# Mutating a nanobody against a phage head closure protein

The surface covered by this nanobody lay mostly on β-strands of its target, a phage head closure protein from Mogibacterium, and extended onto neighbouring loops. It mixed acidic and basic side chains with nonpolar ones.

Target sequence: MYNEIIKLCKTTLAVDEYGNELETKPTKREVFAQIRSIRMSEFYAAATADMSPSCVAVLADYRDYEDEEVVFWNDEKYRVLRTYRKGKQLELTLSKKLKDVKK

Starting nanobody sequence: QVQLQESGGGLVQAGGSLRLSCAASERRVIFEAMGWFRQGPGKEREFAAAISYDGGSTYYADSVKGRFTISRDNDKNTVYLQMNSLKPDDTAVYYCAADLFFNKSYYYDPDEYDYWGQGTQVTVSS

Predicted complex (target, then binder):
């Protein structure tokens, strides 16, 4: 069930009324997702030296994803480590820099 | 691709002042926040100050409030830290940090900042 709200974050190019490029600015879009725990196979497929996978956000429609690199869920910031299309769905493997671990 | 470059560190006597600068290599990339962290000898990296893009929100660690002032020049994509009334306890490597998608609830958390400089040493002598 896709009852969680996440924000997909990317940068976009701003232009003025004459079409001149101004700056690259952050934008955020809300979408519905299912949040589930990471599986061990997904953990090993996605882990990096600086980040560990924390959870997976499942989008019902892969076309709702526009290559965003950052996701907010429950007022927490996550990075997208990996995507995996499963039929119509898209799975986003999300990670934090271990901030939830006391360190 | 965006790099942060600090400058302005050095040796100063207690009670003195220094001004740190940090410029982003790309002038047209908007960071929702820019700020400073510091790491003293044998200590964890700790928050010092941060400022929002529009300059309307500034954040300071309690240990530096009233002595440090953060400011930002958006045309140069540069953040500054004016450090006054310096104490030996302010001795640290000061790191510039920046964040595209700022989570203001966690302004003090280094994990919220994706871009970092290499650090500049500030040494405050008695």
């Amino acid at each position: 069930m896709y009852n969680e709200i996440i924000k997909l974050c990317k940068t976009t190019l701003a232009v003025d009324e004459y079409g001149n490029e101004l700056e690259t600015k952050p934008t955020k879009r809300e979408v519905f997702a299912q949040i589930r725990s990471i599986r061990m196979s997904e953990f090993y497929a996605a882990a990096t030296a600086d980040m560990s996978p924390s959870c997976v956000a499942v989008l019902a429609d892969y076309r709702d994803y526009e290559d965003e690199e950052v996701v907010f869920w429950n007022d927490e910031k996550y990075r997208v480590l990996r995507t995996y299309r499963k039929g119509k769905q898209l799975e986003l493997t999300l990670s934090k820099k271990l901030k939830d671990v006391k360190k | 691709q965006v790099q942060l470059q600090e400058s302005g560190g050095g040796l100063v006597q207690a009670g003195g002042s220094l001004r740190l600068s940090c410029a982003a290599s790309e002038r047209r990339v908007i960071f929702e926040a820019m700020g400073w962290f510091r790491q003293g000898p044998g200590k964890e990296r700790e928050f010092a100050a941060a400022i929002s893009y529009d300059g309307g929100s500034t954040y300071y660690a309690d240990s530096v409030k009233g002595r440090f002032t953060i400011s930002r020049d958006n045309d140069k994509n540069t953040v500054y830290l004016q450090m006054n009334s310096l104490k030996p306890d302010d001795t640290a490597v000061y790191y510039c940090a920046a964040d595209l998608f700022f989570n203001k609830s966690y302004y003090y958390d280094p994990d919220e900042y994706d871009y970092w400089g290499q650090g500049t040493q500030v040494t405050v002598s008695s």

All structures and outcomes here were computed from models of the interface, not measured. Residues are numbered sequentially along each chain, not by an antibody scheme. Each design was compared with its parent, the best design up to that point, and every mutation was in the binder.

## 1. Asp99 to Pro

The Asp99 to Pro variant was predicted to bind far more weakly than the starting nanobody. Asp99, in CDR3, had formed a salt bridge with target Lys77, and the variant had no reliable pose. Proline removes the charge and restricts the backbone, and either could have been responsible.

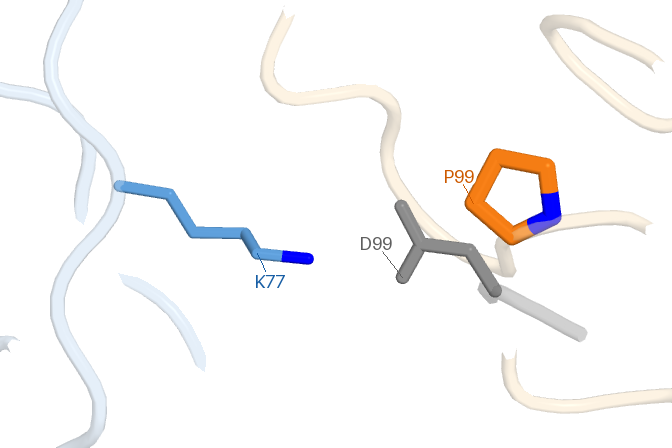
Asp99 to Pro beside target Lys77, with the old side chain gray, the new one orange and target residues blue. Throughout, dashed lines are the polar contacts of just the one model drawn; only those that persist from model to model count as bonds in the text.

## 2. Ile30 to Glu

Introducing Ile30 to Glu decreased predicted affinity. In CDR1, isoleucine had packed against target Glu23, Lys25 and Pro26. Glutamate kept the Pro26 contact and a backbone hydrogen bond with target Thr24, but brought a negative charge close to Glu23, which probably repelled it.

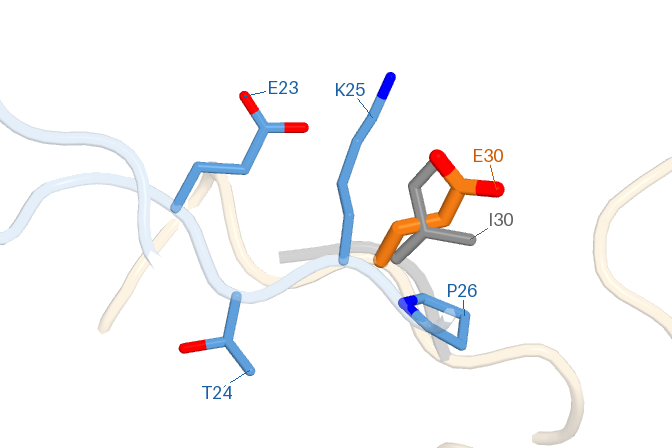
Ile30 to Glu near target Glu23, Thr24, Lys25 and Pro26, with the old binder laid onto the new pose.

## 3. Ile30 to Arg

With Ile30 to Arg, the binder gripped the target better in the model. Arginine packed against target Glu23 and formed a salt bridge with it. Binder Tyr53 also gained a hydrogen bond to Glu23, although binder Glu32 lost its salt bridge with target Lys28. Since glutamate had done the reverse, charge complementarity was the likely explanation. This design became the parent.

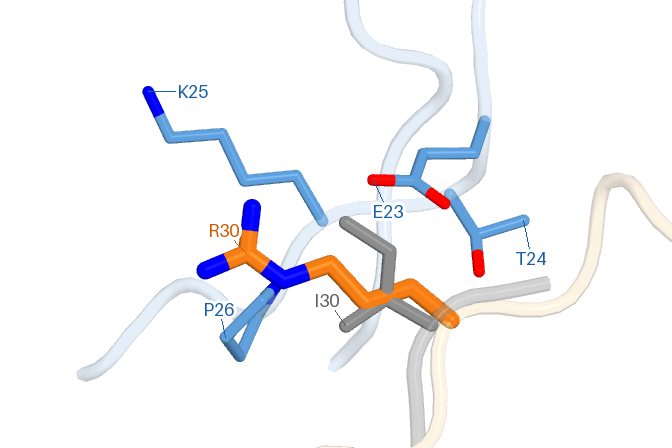
Ile30 to Arg near target Glu23, Thr24, Lys25 and Pro26.

## 4. Glu32 to Pro and Tyr53 to Gly

With Glu32 to Pro and Tyr53 to Gly, the binder was expected to bind much less tightly. Glu32 in CDR1 had rested on target Pro26, and Tyr53 in CDR2 had hydrogen-bonded to target Glu23. No dependable pose remained. Proline stiffens a backbone and glycine loosens it, so altered loop shapes may have compounded the loss of those side chains.

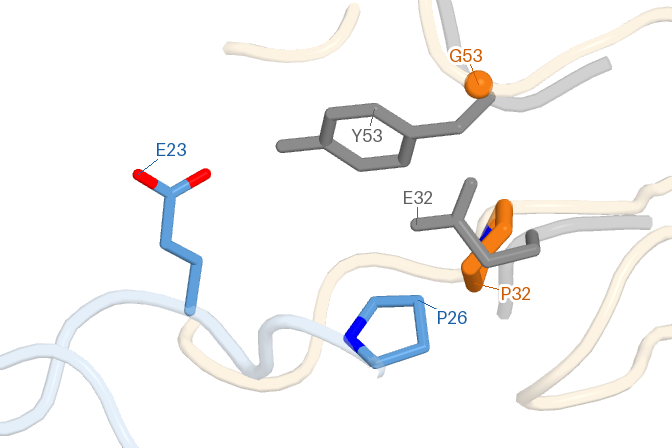
Glu32 to Pro and Tyr53 to Gly, with target Glu23 and Pro26.

## 5. Asp99 to Arg and Asp111 to Pro

When Asp99 to Arg and Asp111 to Pro were combined, predicted affinity fell sharply. The model could not place this variant with confidence. Arginine would have set a positive charge against target Lys77, Asp99's former partner. Asp111, also in CDR3, had touched target Lys97 and made a backbone hydrogen bond to target Arg79, which proline might have disturbed.

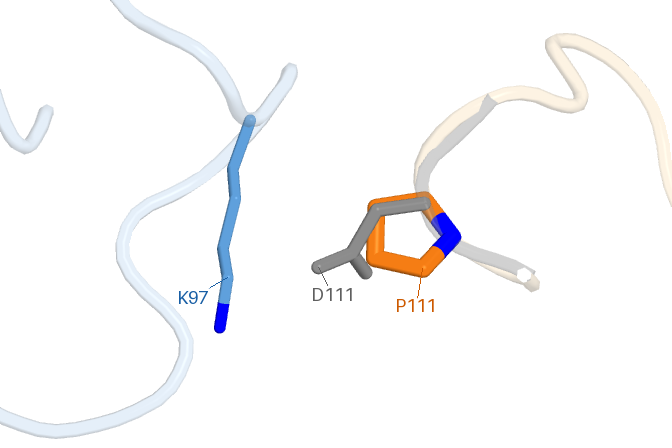
Asp111 to Pro near target Lys97, with the variant laid onto the earlier design's pose.

## 6. Tyr106 to Asn and Asp111 to Glu

The variant carrying Tyr106 to Asn and Asp111 to Glu roughly matched the parent in predicted binding. Tyr106 in CDR3 had packed against target Glu76, whereas the smaller asparagine only grazed target Asp75 and Glu76. Glu111 preserved aspartate's contacts with target Arg79 and Lys97. The tyrosine ring therefore seemed dispensable, and the parent was retained.

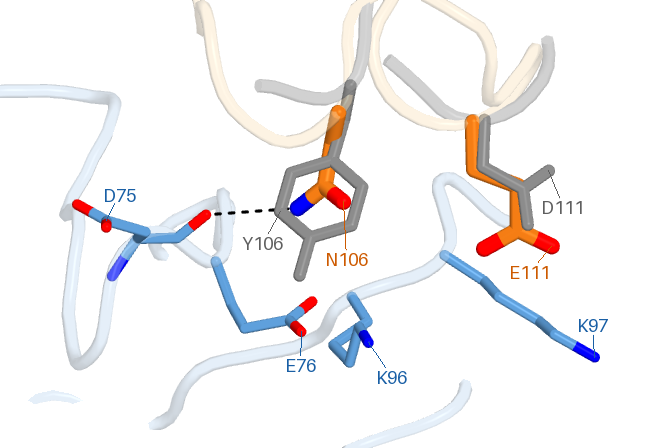
Tyr106 to Asn and Asp111 to Glu, with target Asp75, Glu76, Lys96 and Lys97.

## 7. Tyr106 to Arg and Tyr113 to Trp

Introducing Tyr106 to Arg and Tyr113 to Trp increased predicted affinity. Arg106 replaced tyrosine's packing on target Glu76 with a salt bridge, despite lying near the like charge of target Lys96. Tyr113 in CDR3 had only brushed target Arg79, and tryptophan made no lasting contact.

CDR1 also shifted: binder Arg30 gained packing on target Lys25, while binder Arg28 lost a salt bridge with target Glu21. The Glu76 pairing was a plausible source of the gain, but neither mutation was tested alone. Both were carried forward.

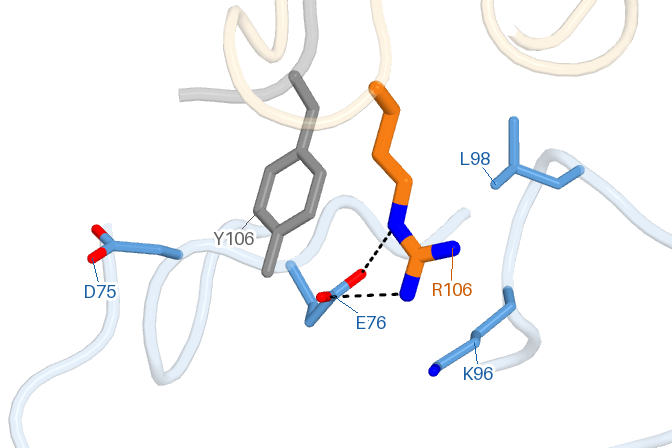
Tyr106 to Arg among target Asp75, Glu76, Lys96 and Leu98.

## 8. Arg28 to Lys and Asn103 to Phe

With Arg28 to Lys and Asn103 to Phe, the modelled grip on the target weakened. In CDR1, lysine kept hydrogen bonds to target Glu21 and Thr24 but lost arginine's packing on target Glu23. In CDR3, phenylalanine still packed against target Phe72 but could not reproduce asparagine's hydrogen bond to the backbone of target Asp75. Either loss might have mattered.

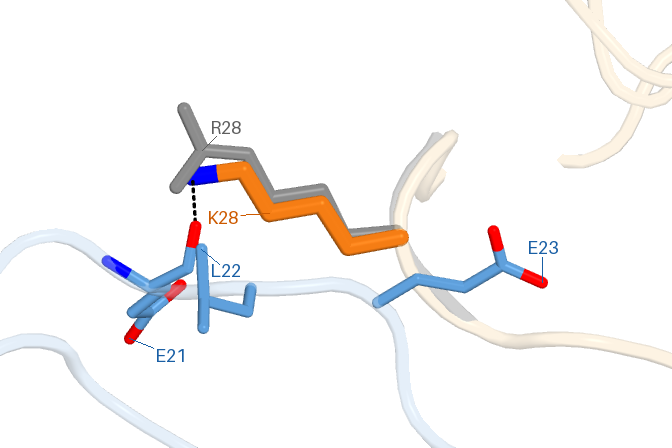
Arg28 to Lys beside target Glu21, Leu22 and Glu23.

## 9. Arg30 to Lys and Arg106 to Tyr

With Arg30 to Lys and Arg106 to Tyr, the binder was expected to bind less tightly. Lys30 touched target Glu23 without forming a salt bridge, and the packing on target Lys25 and Pro26 disappeared. Tyr106 offered target Glu76 a hydrogen bond in place of a salt bridge. Both ion pairs were thus lost, even though lysine conserved the charge at position 30.

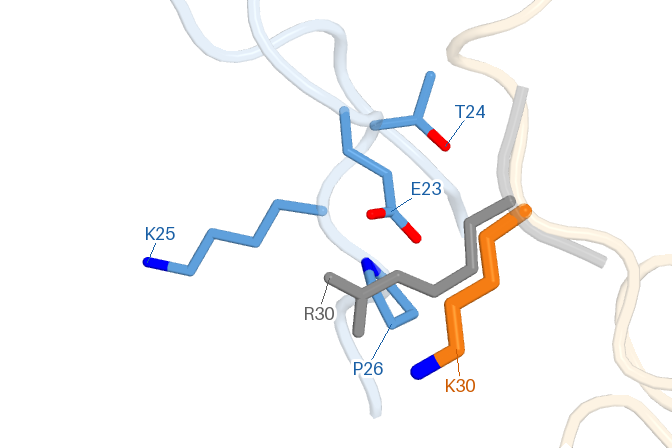
Arg30 to Lys near target Glu23, Thr24, Lys25 and Pro26.

## 10. Phe102 to Tyr and Asn103 to Leu

When Phe102 to Tyr and Asn103 to Leu were made together, predicted affinity fell. Both aromatic residues at CDR3 position 102 only skimmed the target, around its Phe72. Leu103 lost most of asparagine's packing on Phe72 and the hydrogen bond to the backbone of target Asp75. As in design 8, a nonpolar residue at 103 accompanied a decline, suggesting that this position benefited from a polar group.

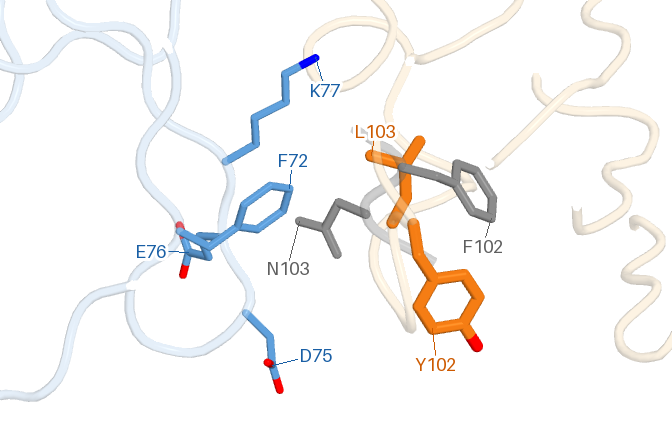
Phe102 to Tyr and Asn103 to Leu, with target Phe72, Asp75, Glu76 and Lys77.

## 11. Asp111 to Glu

The Asp111 to Glu variant's predicted binding paralleled the parent's. Aspartate had by now only a slight contact with target Lys97, and the longer glutamate made equally slight ones with target Arg79 and Leu98. Exchanging acids at this peripheral position apparently mattered little, and the mutation was not kept.

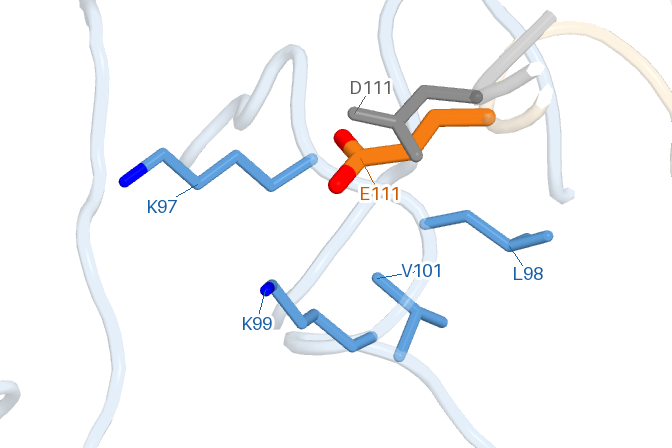
Asp111 to Glu near target Lys97, Leu98, Lys99 and Val101.

## 12. Arg30 to Leu and Phe102 to Trp

Introducing Arg30 to Leu and Phe102 to Trp greatly decreased predicted affinity. Leucine maintained the contacts with target Thr24, Lys25 and Pro26 but could not pair with target Glu23. Trp102, like phenylalanine, scarcely reached target Phe72. The missing salt bridge was the visible loss, though the contacts did not fully explain so large a drop.

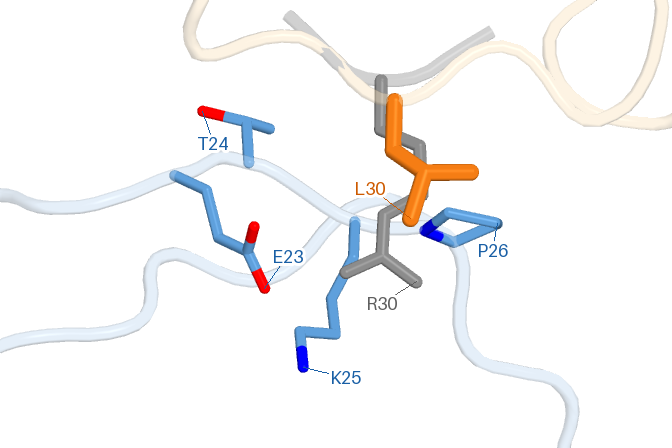
Arg30 to Leu near target Glu23, Thr24, Lys25 and Pro26.

## 13. Tyr53 to Asn and Asp111 to Leu

With Tyr53 to Asn and Asp111 to Leu, the binder gripped the target less well in the model. Asn53 lost tyrosine's light contact with target Glu23. Leu111 made a backbone hydrogen bond to target Arg79 but removed a negative charge near target Lys97. Binder Arg28 and Arg30 also lost packing on target Glu23 and Lys25, respectively, so the cause could have been partly indirect.

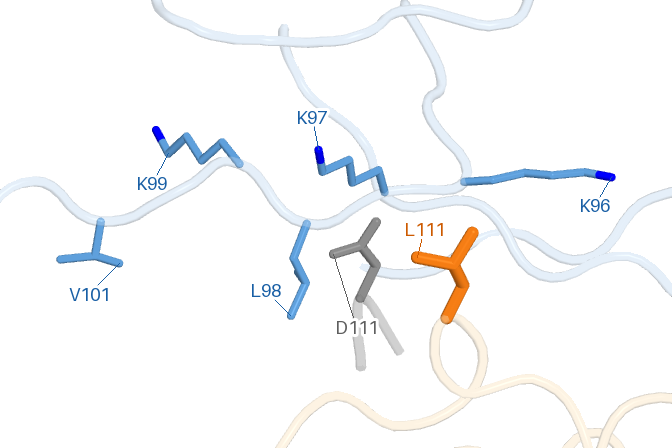
Asp111 to Leu near target Lys96, Lys97, Leu98, Lys99 and Val101.

## 14. Asn103 to Asp and Asp111 to Glu

With Asn103 to Asp and Asp111 to Glu, the binder was expected to bind more tightly. Asp103 stayed against target Phe72, added packing on target Glu76 and Lys77, and hydrogen-bonded to the backbone of Lys77 instead of target Asp75. Glu111 packed against target Lys99, and binder Arg106 gained a hydrogen bond to the backbone of target Lys96.

Because Asp111 to Glu alone had changed little in the same parent, Asp103 probably drove the gain, perhaps because a carboxylate readily accepts a hydrogen bond from a backbone amide. Both mutations entered the new parent.

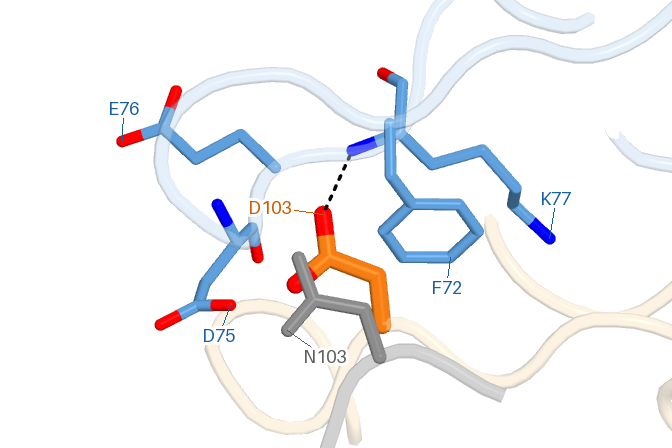
Asn103 to Asp among target Phe72, Asp75, Glu76 and Lys77.

## 15. Val29 to Thr and Arg30 to Ser

When Val29 to Thr and Arg30 to Ser were put into CDR1, predicted affinity dropped. Threonine, like valine, made only glancing contact with target Thr24. The short, neutral Ser30 reduced the salt bridge with target Glu23 to a hydrogen bond and no longer reached target Pro26. Losing arginine seemed the likelier cause.

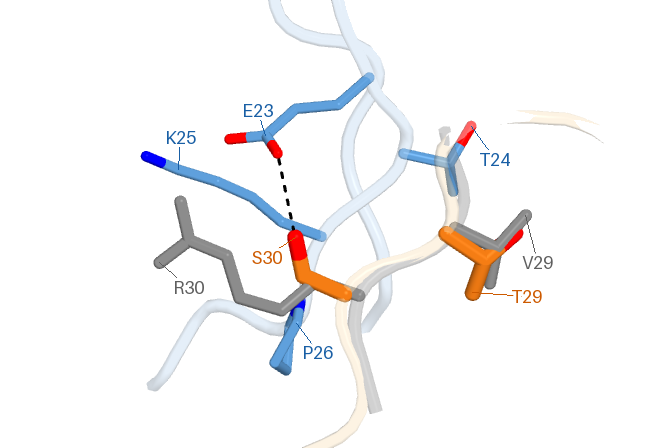
Val29 to Thr and Arg30 to Ser, with target Glu23, Thr24, Lys25 and Pro26.

## 16. Phe101 to Ala and Arg106 to Leu

The variant with Phe101 to Ala and Arg106 to Leu fell far short of the parent in predicted binding. No convincing pose was found. Phe101 in CDR3 had nestled among target Cys9, Lys10, Pro26, Val70 and Phe72, a largely nonpolar patch that alanine was probably too small to cover. Leu106 also lacked the means to make arginine's hydrogen bond to the backbone of target Lys96.

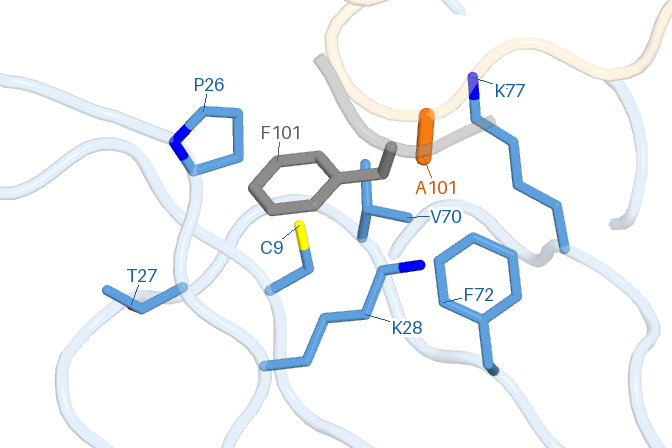
Phe101 to Ala among target Cys9, Pro26, Thr27, Lys28, Val70, Phe72 and Lys77.

## 17. Leu100 to Tyr and Arg106 to Lys

Introducing Leu100 to Tyr and Arg106 to Lys markedly decreased predicted affinity. Tyr100 in CDR3 packed against target Thr11, as leucine had. Lys106 lost arginine's hydrogen bond to the backbone of target Lys96 and its packing on target Leu98, leaving a positive charge near Lys96. That repulsion may have gone uncompensated, although the bulkier tyrosine could also have contributed.

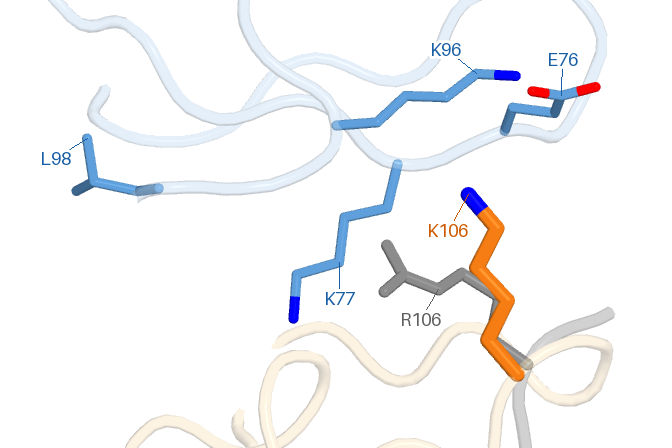
Arg106 to Lys near target Glu76, Lys77, Lys96 and Leu98.

## 18. Leu100 to Glu and Phe101 to Gln

With Leu100 to Glu and Phe101 to Gln, the modelled grip on the target became far weaker. The variant had no trustworthy pose. Polar side chains replaced the leucine on target Thr11 and the ring lying against target Pro26, Val70 and Phe72. Burying such groups without hydrogen-bond partners is costly, which probably made them a poor match for this surface.

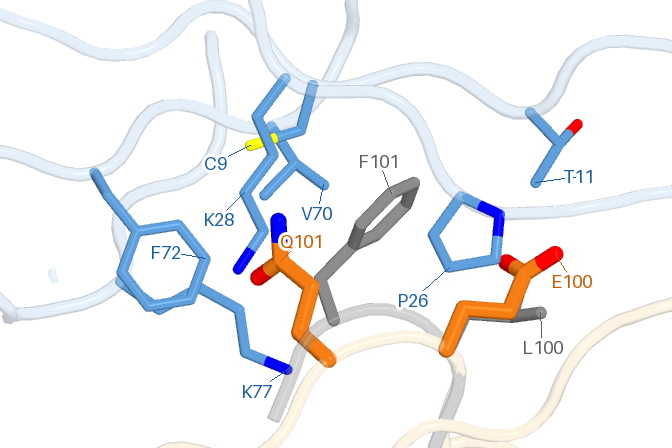
Leu100 to Glu and Phe101 to Gln near target Cys9, Thr11, Pro26, Val70 and Phe72, with the variant laid onto the earlier design's pose.

## The resulting nanobody

Design 14 was the best overall. It carried Ile30 to Arg, Asn103 to Asp, Tyr106 to Arg, Asp111 to Glu and Tyr113 to Trp, had a confidently modelled interface, and was predicted to bind far better than the starting nanobody.

Final sequence: QVQLQESGGGLVQAGGSLRLSCAASERRVRFEAMGWFRQGPGKEREFAAAISYDGGSTYYADSVKGRFTISRDNDKNTVYLQMNSLKPDDTAVYYCAADLFFDKSRYYDPEEWDYWGQGTQVTVSS

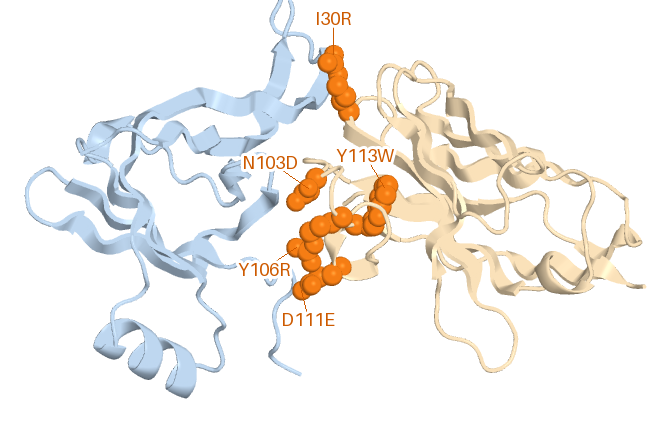
The final complex, with the target pale blue, the binder pale orange and side chains that differ from the start as orange spheres.

## What the target wanted from a binder

The predictions favored a nonpolar centre surrounded by complementary charges. Binder Phe101 covered the patch around target Pro26, Val70 and Phe72, with Leu100 alongside on target Thr11. Binder Asp99 and Glu112 paired with target Lys77, while a small acid at binder position 103 hydrogen-bonded to that lysine's backbone.

In CDR1, the models favored arginine at 30, facing target Glu23, with backbone hydrogen bonds from binder residues 28 and 30 to target Thr24. Binder Glu32 paired with target Lys28. Arginine also appeared to suit binder position 106, where it reached either target Glu76 or the backbone of target Lys96. Position 111 accepted either acid, and Trp113 had no demonstrated role.

The clearest changes to avoid were an acid at binder position 30 and proline at 99. Evidence from paired mutations also argued against a positive charge at 99, a small or polar residue at 101, a nonpolar residue at 103, and treating lysine as interchangeable with the interface arginines.